# Nanobody mutations at an acidic helix of a NUDIX domain protein

A glutamate on a target helix sat at the centre of this binding site, flanked by further acidic residues and an exposed leucine. The target was a NUDIX domain-containing protein, possibly a single domain of it, and the binder was a nanobody. Structures and binding changes alike came from a model evaluating predicted interfaces, and none was measured.

Target sequence: MNKEVRVGVAAVILREGRILLGERIGSHGANTWATPGGHLELGESIEECAERETLEETGLTVDSFKKLAFTNDVFEKEGKHYVTLFVVASCLTGEPQVTEPNKCKQWQWFELDKLPEPLFLPLTNLLKESVDFGAIA

Starting nanobody: EVQLVESGGGLVQAGGSLRLSCAASGSISFSGSARWYRQAPGKQRELVASIFRGGSTFYVDSVKGRFTISRDNAENTLYLQMNSLKPEDTAVYYCWDRSGTNPSDHYWGQGTQVTVSS

Predicted starting complex, target first:
């Protein structure tokens, strides 16, 4: 680890009461389910990052952004540390594509009360915050 | 008042090239996320290309390698270079730009017709 804490952005994409999650591969949190997301880049707004990462990873365009929460996520095994900023967005049409198959195995929509296991650490930490996804949707 | 005005459309033979321009006026600039969309007759409007604040780009599969999105911040203009045009590219092309102050706000251009003949 290069002694840096990084800022990540996670896009909580909701459609008809379901959340979009993808199965991670090839990096920290491999074989867990996560939202689209990635590093916040210099000069980029949180919403711009959520939009960019979602489009790059799934081919979907999103809008109607709301800031949701942040989590402090220490990946001890990998020696990585992120503050993850969660932003809710909506995507009314289209189906996700696996645009980066060396980083993601598949995308699926899940009912909010029937999430898959295991979850990516930041998403697990988000759920400990007593977040009400229904009030946001 | 913010306006986006496309130009550069027209009739072109298959295999030819066109360069679309989108000029922004008012307080808007192409410094953030900007996109080109198109709408063929009887079809829904579809994304063609995006360019992001850092300069990275995204293209739908049907145009990869043929189209290039770019912008010129000094001219406050978004471009779409379209090469190796096909009849399937026939559509009205729209530019789209996200407001820099409210990320839920965005602006549409009025559109420019591109017709590709065989």
């Amino acid at each position: 680890m290069n002694k840096e804490v990084r800022v990540g952005v996670a896009a909580v994409i909701l459609r008809e009461g379901r959340i979009l999650l993808g199965e991670r591969i090839g990096s920290h949190g491999a074989n867990t389910w996560a939202t689209p997301g990635g590093h916040l880049e210099l000069g980029e707004s949180i919403e711009e990052c959520a939009e960019r990462e979602t489009l790059e990873e799934t081919g979907l365009t999103v809008d109607s952004f709301k800031k949701l929460a942040f989590t402090n996520d220490v990946f001890e095994k990998e020696g990585k540390h992120y503050v993850t900023l969660f932003v809710v967005a909506s995507c009314l049409t289209g189906e996700p594509q696996v645009t980066e198959p060396n980083k993601c195995k598949q995308w699926q929509w899940f009912e909010l009360d029937k999430l898959p296991e295991p979850l990516f650490l930041p998403l697990t930490n988000l759920l400990k915050e007593s977040v009400d996804f229904g009030a946001i949707a | 008042e913010v306006q986006l005005v496309e130009s550069g459309g027209g009739l072109v033979q298959a295999g030819g090239s066109l360069r679309l321009s989108c000029a922004a006026s008012g307080s808007i600039s192409f410094s953030g996320s900007a996109r080109w969309y198109r709408q063929a007759p009887g079809k829904q409007r579809e994304l063609v290309a995006s360019i992001f604040r850092g300069g990275s780009t995204f293209y739908v599969d049907s145009v990869k390698g043929r189209f290039t999105i770019s912008r010129d911040n000094a001219e406050n203009t978004l471009y779409l270079q379209m090469n190796s045009l096909k009849p399937e590219d026939t559509a009205v092309y729209y530019c789209w730009d996200r407001s820099g102050t409210n990320p839920s706000d965005h602006y549409w251009g009025q559109g420019t017709q591109v017709t590709v003949s065989s």

Numbering is sequential along each chain and follows no antibody scheme. The central glutamate, target E51, formed salt bridges with binder R35 and R98 and a hydrogen bond with binder S33. Binder L47, F52 and F58 gathered around target L55, while binder R53 paired with target E48. Each trial mutated the best design so far, called the parent.

## The helix face at target E48, E51 and L55

Trial 1 introduced F52D in CDR2, and affinity was estimated to be far lower than the parent's. The phenylalanine had rested against target R52 and L55, whereas the variant could not be placed reliably. Aspartate might in principle pair with the arginine, but it probably left the leucine uncovered and added negative charge to an acidic site.

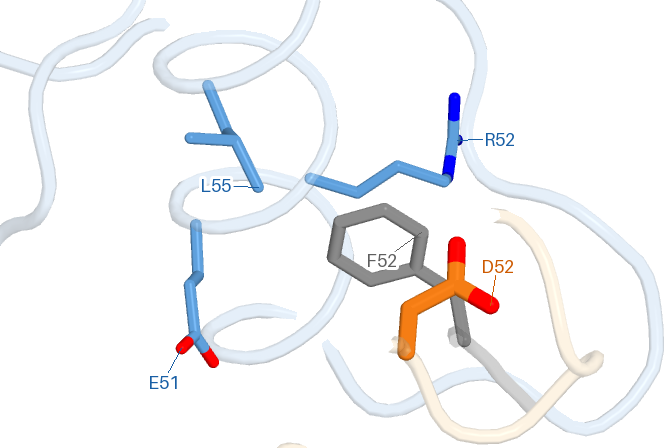
Binder F52D near target E51, R52 and L55, with the old side chain gray, the new one orange and target residues blue. In every panel, a dashed line is a polar contact in that particular model; some don't hold up in repeat predictions, and the text doesn't count them.

Trial 2 combined F52M with R98H in CDR3, a large predicted loss for binding. No dependable pose emerged. Methionine is hydrophobic but lacks the flat ring that had covered target R52 and L55. Histidine, short and mostly neutral, would hardly replace binder R98's salt bridge to target E51 or its contact with target F65. Either mutation could have been responsible.

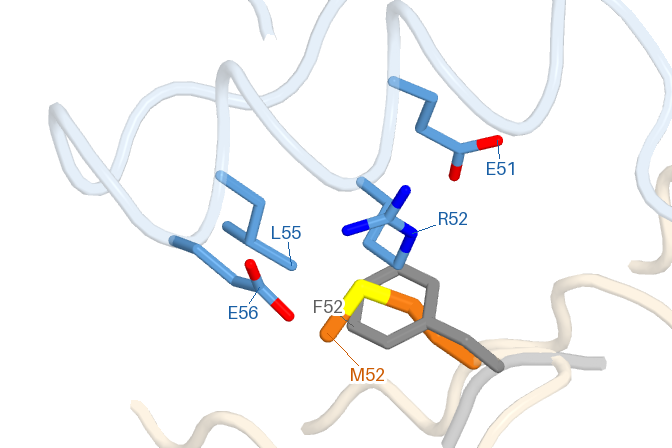
Binder F52M with target E51, R52, L55 and E56.

In trial 3, S33K in CDR1 was computed to be strongly unfavorable for binding. The serine had hydrogen-bonded to target E51, and the lysine's contacts were uncertain. Although its charge complements glutamate, lysine was probably too long for a spot where two binder arginines already converged.

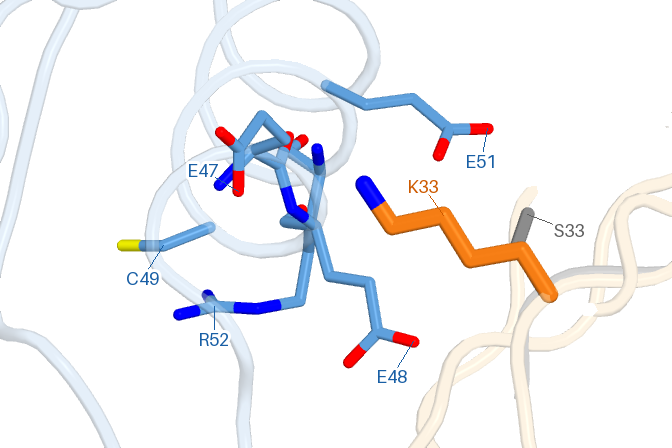
Binder S33K laid onto the parent's pose, with target E47, E48, C49, E51 and R52.

In trial 4, R35H in CDR1 and R53K in CDR2 sharply reduced predicted binding and left the pose unresolved. Binder R35 had bridged to target E51 and touched T61. Binder R53 had bridged to target E48 and lain against G43, hydrogen-bonding to its backbone. Histidine largely gives up the charge, and lysine keeps it without arginine's broad hydrogen-bonding group, so both pairings may have suffered.

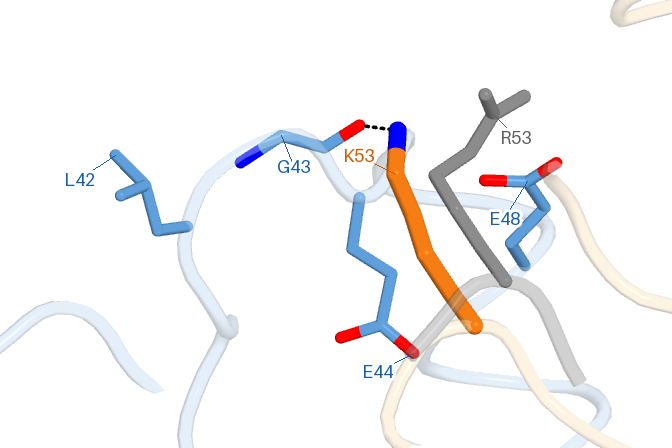
Binder R53K with target L42, G43, E44 and E48.

## CDR2 and the base of CDR3

Trial 5 paired S56L with F58Y, both in CDR2, and the modelled grip was much looser than before. Binder S56 had only grazed target R52 and E56, while binder F58 had leaned on target L55. The variant had no trustworthy placement. Leucine might have crowded its charged neighbours, but its effect could not be separated from that of the added tyrosine hydroxyl.

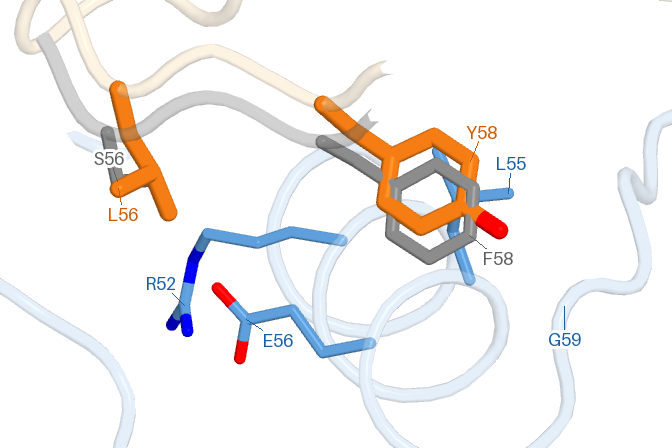
Binder F58Y and S56L with target R52, L55, E56 and G59.

Trial 6 made F58I together with W96Y in CDR3, and estimated affinity fell far below the parent's. The model did not settle on a pose. Branched isoleucine may have covered target L55 less well than the ring had. Binder W96 had scarcely reached target E51, although a smaller residue there could have disturbed the nanobody's own packing.

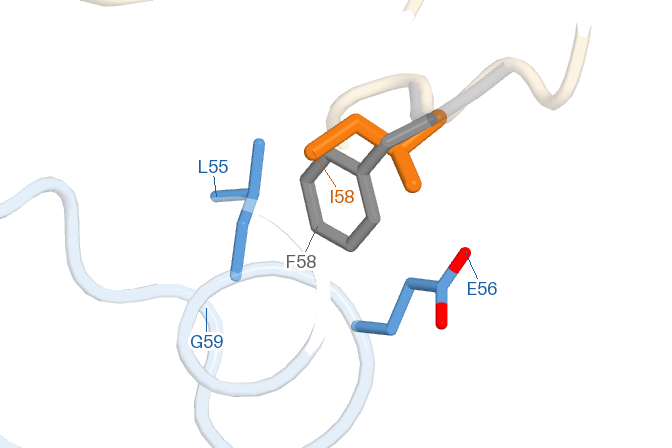
Binder F58I laid onto the parent's pose, with target L55, E56 and G59.

Trial 7, S50N with R53W in CDR2, amounted to a heavy loss in predicted binding, with no reliable geometry. Binder S50 had been at the fringe of target L55, where a larger polar group may fit poorly. Tryptophan at binder position 53 could not keep the salt bridge to target E48. Neither mutation was tested alone.

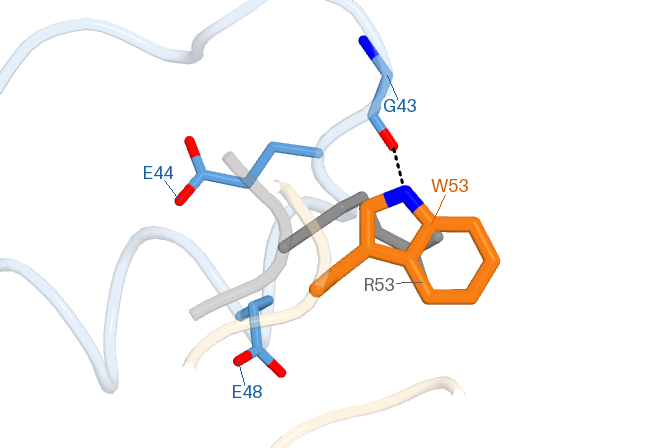
Binder R53W with target G43, E44 and E48.

In trial 8, W96K was predicted to be highly unfavorable for binding. The tryptophan's marginal contact with target E51 did not explain so large an effect, and the lysine's position was undetermined. The large ring may have supported CDR3 or the neighbouring arginines.

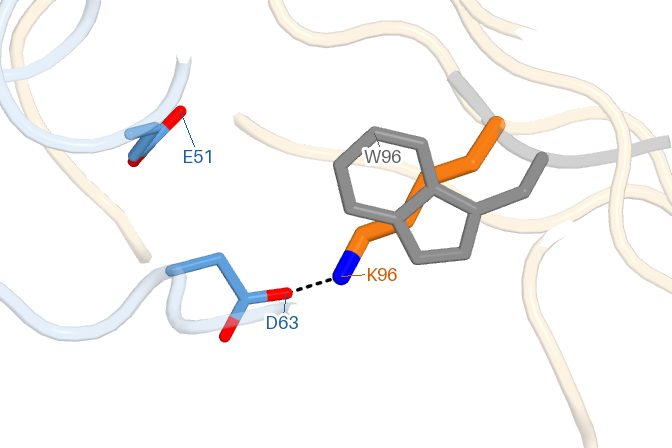
Binder W96K with target E51 and D63.

In trial 9, R53N reduced predicted binding, plainly though less severely than the preceding mutations. Its pose was also doubtful. Asparagine is neutral and short, so it presumably could not reproduce the arginine's pairing with target E48 or its reach to the G43 backbone. The starting design remained the parent.

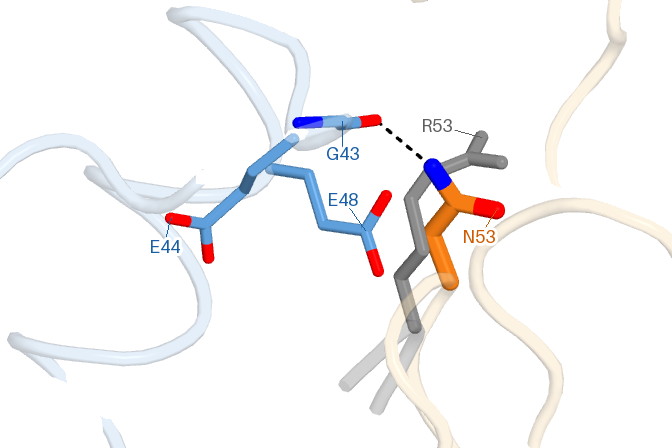
Binder R53N with target G43, E44 and E48.

Trial 10 combined G54I with F58Y in CDR2, and the modelled grip became much tighter. Binder G54 had made no stable contact, but isoleucine nestled against target E41, E44 and R52, plausibly using the nonpolar stems of these charged side chains. Binder Y58 kept target L55 and also reached E56.

Elsewhere, binder F52 gained contact with target E51, and binder R98 hydrogen-bonded to the backbone of target V62. Binder R53 let go of target G43 and lay along E48. Both mutations were carried forward, their separate contributions unresolved by this trial.

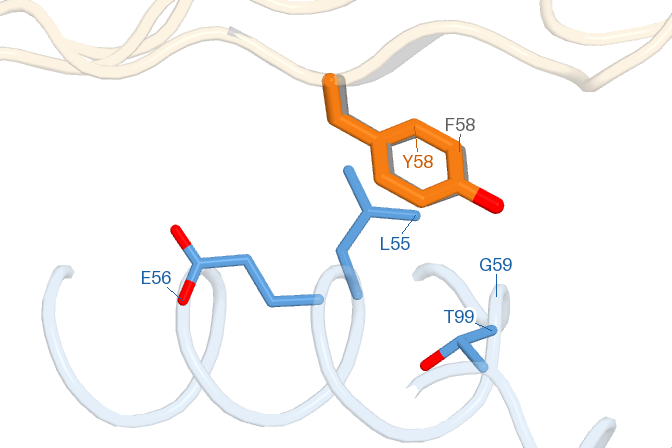
Binder F58Y with target L55, E56, G59 and T99.

## CDR3, CDR1 and the target loop at F65

Trial 11 introduced S104N in CDR3, and affinity was estimated to be higher than the parent's. The serine had only brushed target S64 and F65. Asparagine settled against both and hydrogen-bonded to the F65 backbone, suggesting that its longer polar side chain spanned a gap that serine could not. The mutation was retained.

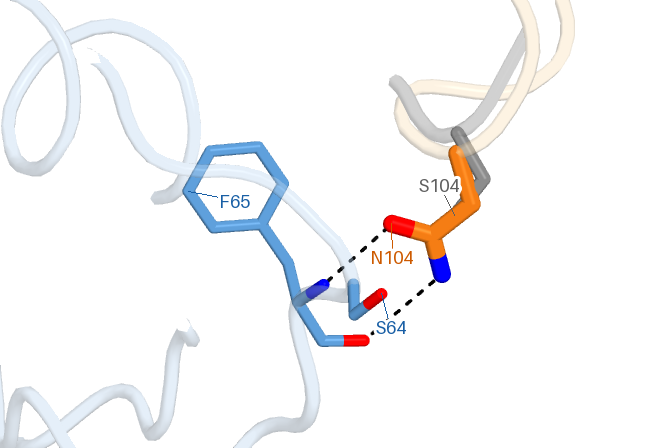
Binder S104N with target S64 and F65.

In trial 12, S31T in CDR1 made no appreciable difference to predicted binding. Neither serine nor threonine touched the target consistently, so the extra methyl group apparently had nothing to engage. The parent was unchanged.

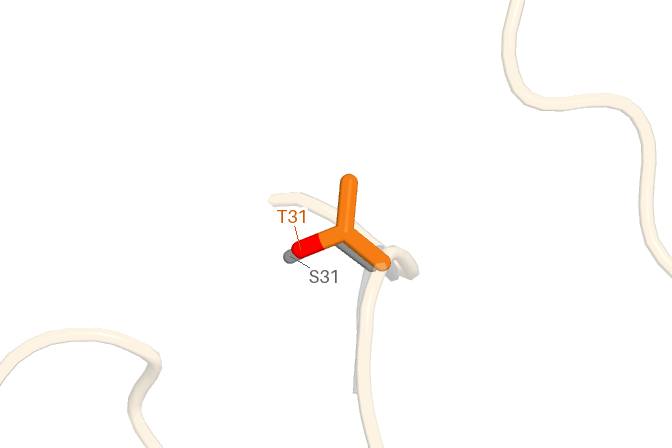
Binder S31T, with no target residue close enough to be drawn.

In trial 13, F30L in CDR1 with G100S in CDR3 was computed to be favorable for binding. Neither position held a lasting contact with the target before or after, so contacts did not explain the gain. A change in loop shape or flexibility was possible, but neither mutation could be credited individually. Both entered the parent.

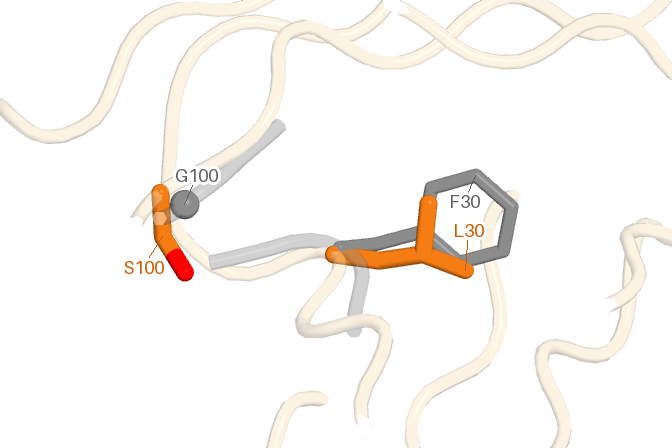
Binder F30L and G100S, with no target residue close enough to be drawn.

## The helix face and its flanking loops

In trial 14, F52Y with N104P greatly reduced predicted binding, and no convincing pose was found. Binder F52 had sat against target E51, R52 and L55, perhaps with no room for a hydroxyl. Proline lacks the amide of binder N104, which had engaged target S64 and F65, and it could also have bent CDR3. Either change might account for the loss.

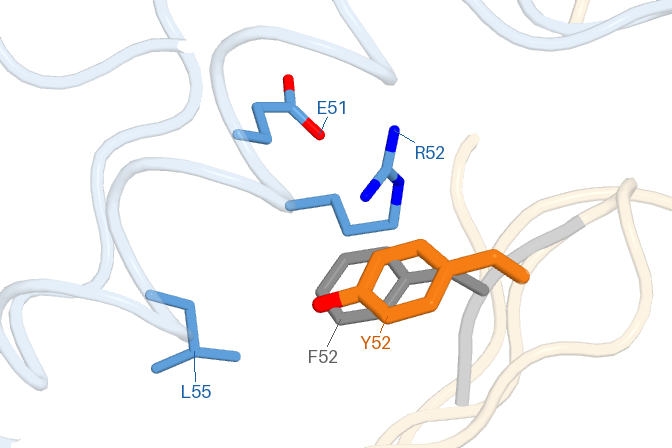
Binder F52Y with target E51, R52 and L55.

Trial 15 joined S33K to W96Y, and the modelled grip was far looser than the parent's. The binding geometry was uncertain. The mutations replaced binder S33, which hydrogen-bonded to target E51, and binder W96, at that glutamate's edge. S33K alone had been very damaging in trial 3, so it may have sufficed here, leaving the effect of W96Y unknown.

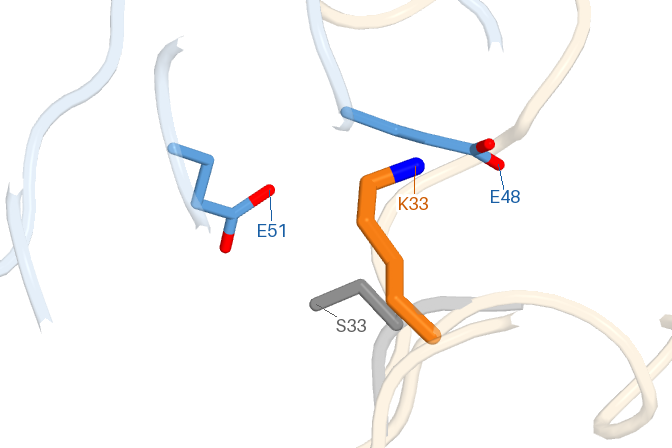
Binder S33K with target E48 and E51.

Trial 16 made the reversion Y58F, and estimated affinity stayed close to the parent's. Both rings lay against target L55 and G59, so the hydroxyl appeared dispensable. By inference, G54I had supplied most of the gain in trial 10, and S56L was the likelier cause of the loss in trial 5. The parent kept its tyrosine.

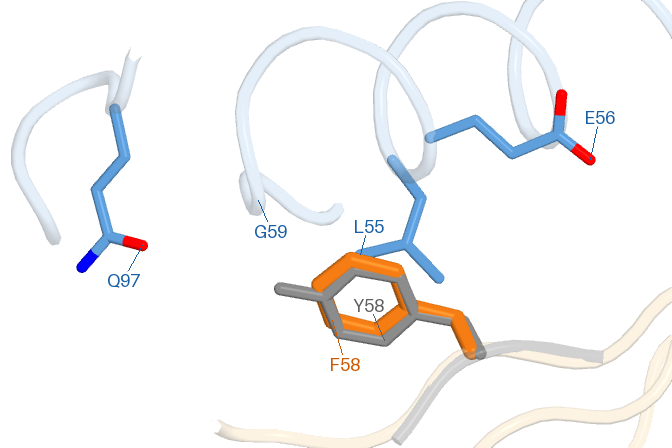
Binder Y58F with target L55, E56, G59 and Q97.

Trial 17, R53L with I54V, was a plain loss for predicted binding. Valine kept the isoleucine's contacts with target E41, E44 and R52. Leucine touched target G43 and made a backbone hydrogen bond to E48, but the arginine's salt bridge was gone. The missing charge was the likelier cause, in line with R53N, although the smaller valine may have contributed.

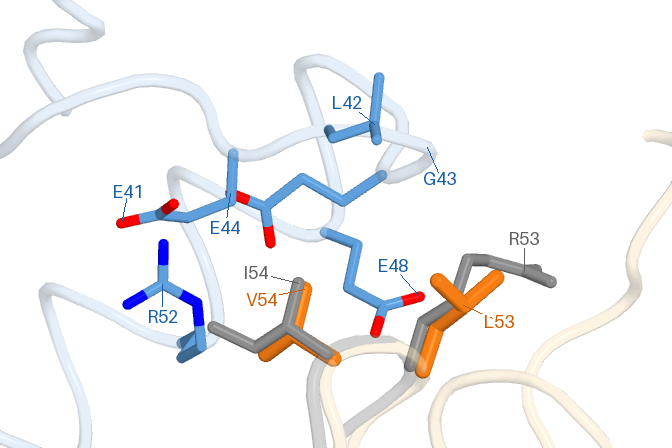
Binder I54V and R53L with target E41, L42, G43, E44, E48 and R52.

In trial 18, G32A in CDR1 with Y58R was predicted to be very unfavorable for binding. Alanine, like glycine, only skimmed target E48. Where the tyrosine had met target L55 and G59, arginine met L55 and E56 without forming a salt bridge. These modest shifts did not fully explain the loss. The missing ring or a strained CDR1 backbone could each have mattered.

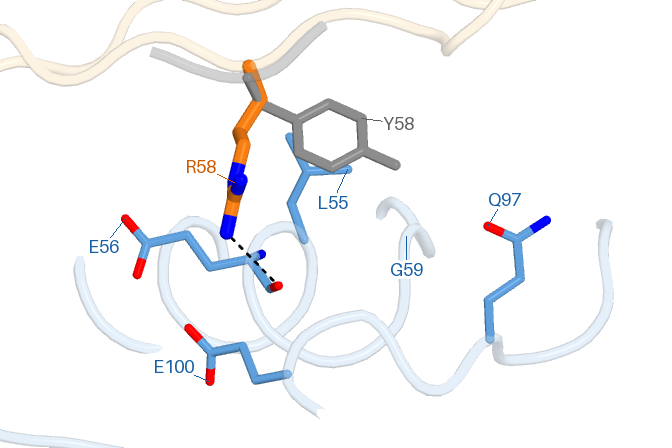
Binder Y58R with target L55, E56, G59, Q97 and E100.

## The whole interface

The best design was the one from trial 13, carrying F30L, G54I, F58Y, G100S and S104N. Its interface was modelled with confidence, and it was predicted to bind far better than the starting nanobody. Besides the contacts already described, binder S56 hydrogen-bonded to target E56 and binder P103 rested on target E47.

Final nanobody: EVQLVESGGGLVQAGGSLRLSCAASGSISLSGSARWYRQAPGKQRELVASIFRIGSTYYVDSVKGRFTISRDNAENTLYLQMNSLKPEDTAVYYCWDRSSTNPNDHYWGQGTQVTVSS

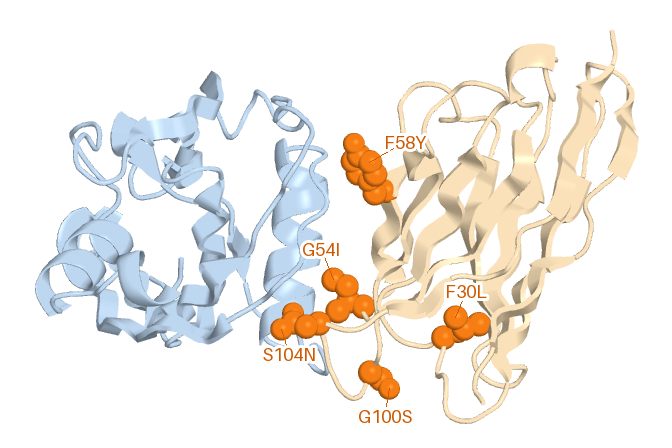
The whole final complex, with the target pale blue, the binder pale orange and side chains that differ from the start shown as orange spheres.

The predictions favored keeping binder R35, R98 and the small, polar S33 around target E51, and binder R53 opposite target E48. Around target L55 they favored hydrophobic cover from binder L47, phenylalanine at 52, and phenylalanine or tyrosine at 58. At the margins, they favored isoleucine at binder position 54, against target E41, E44 and R52, and asparagine at 104, reaching the backbone of target F65. Binder L30 and S100 helped as a pair, for reasons that remained unclear.

The clearest binder mutations to avoid were aspartate at 52, lysine at 33 or 96, and asparagine at 53. Evidence against replacing R35, R98, S56 or the ring at 58 came only from paired mutations and was less certain. Despite the site's acidity, no variant that introduced a new positive charge improved predicted binding. The model instead favored preserving the existing salt bridges and adding close-fitting neutral contacts around them.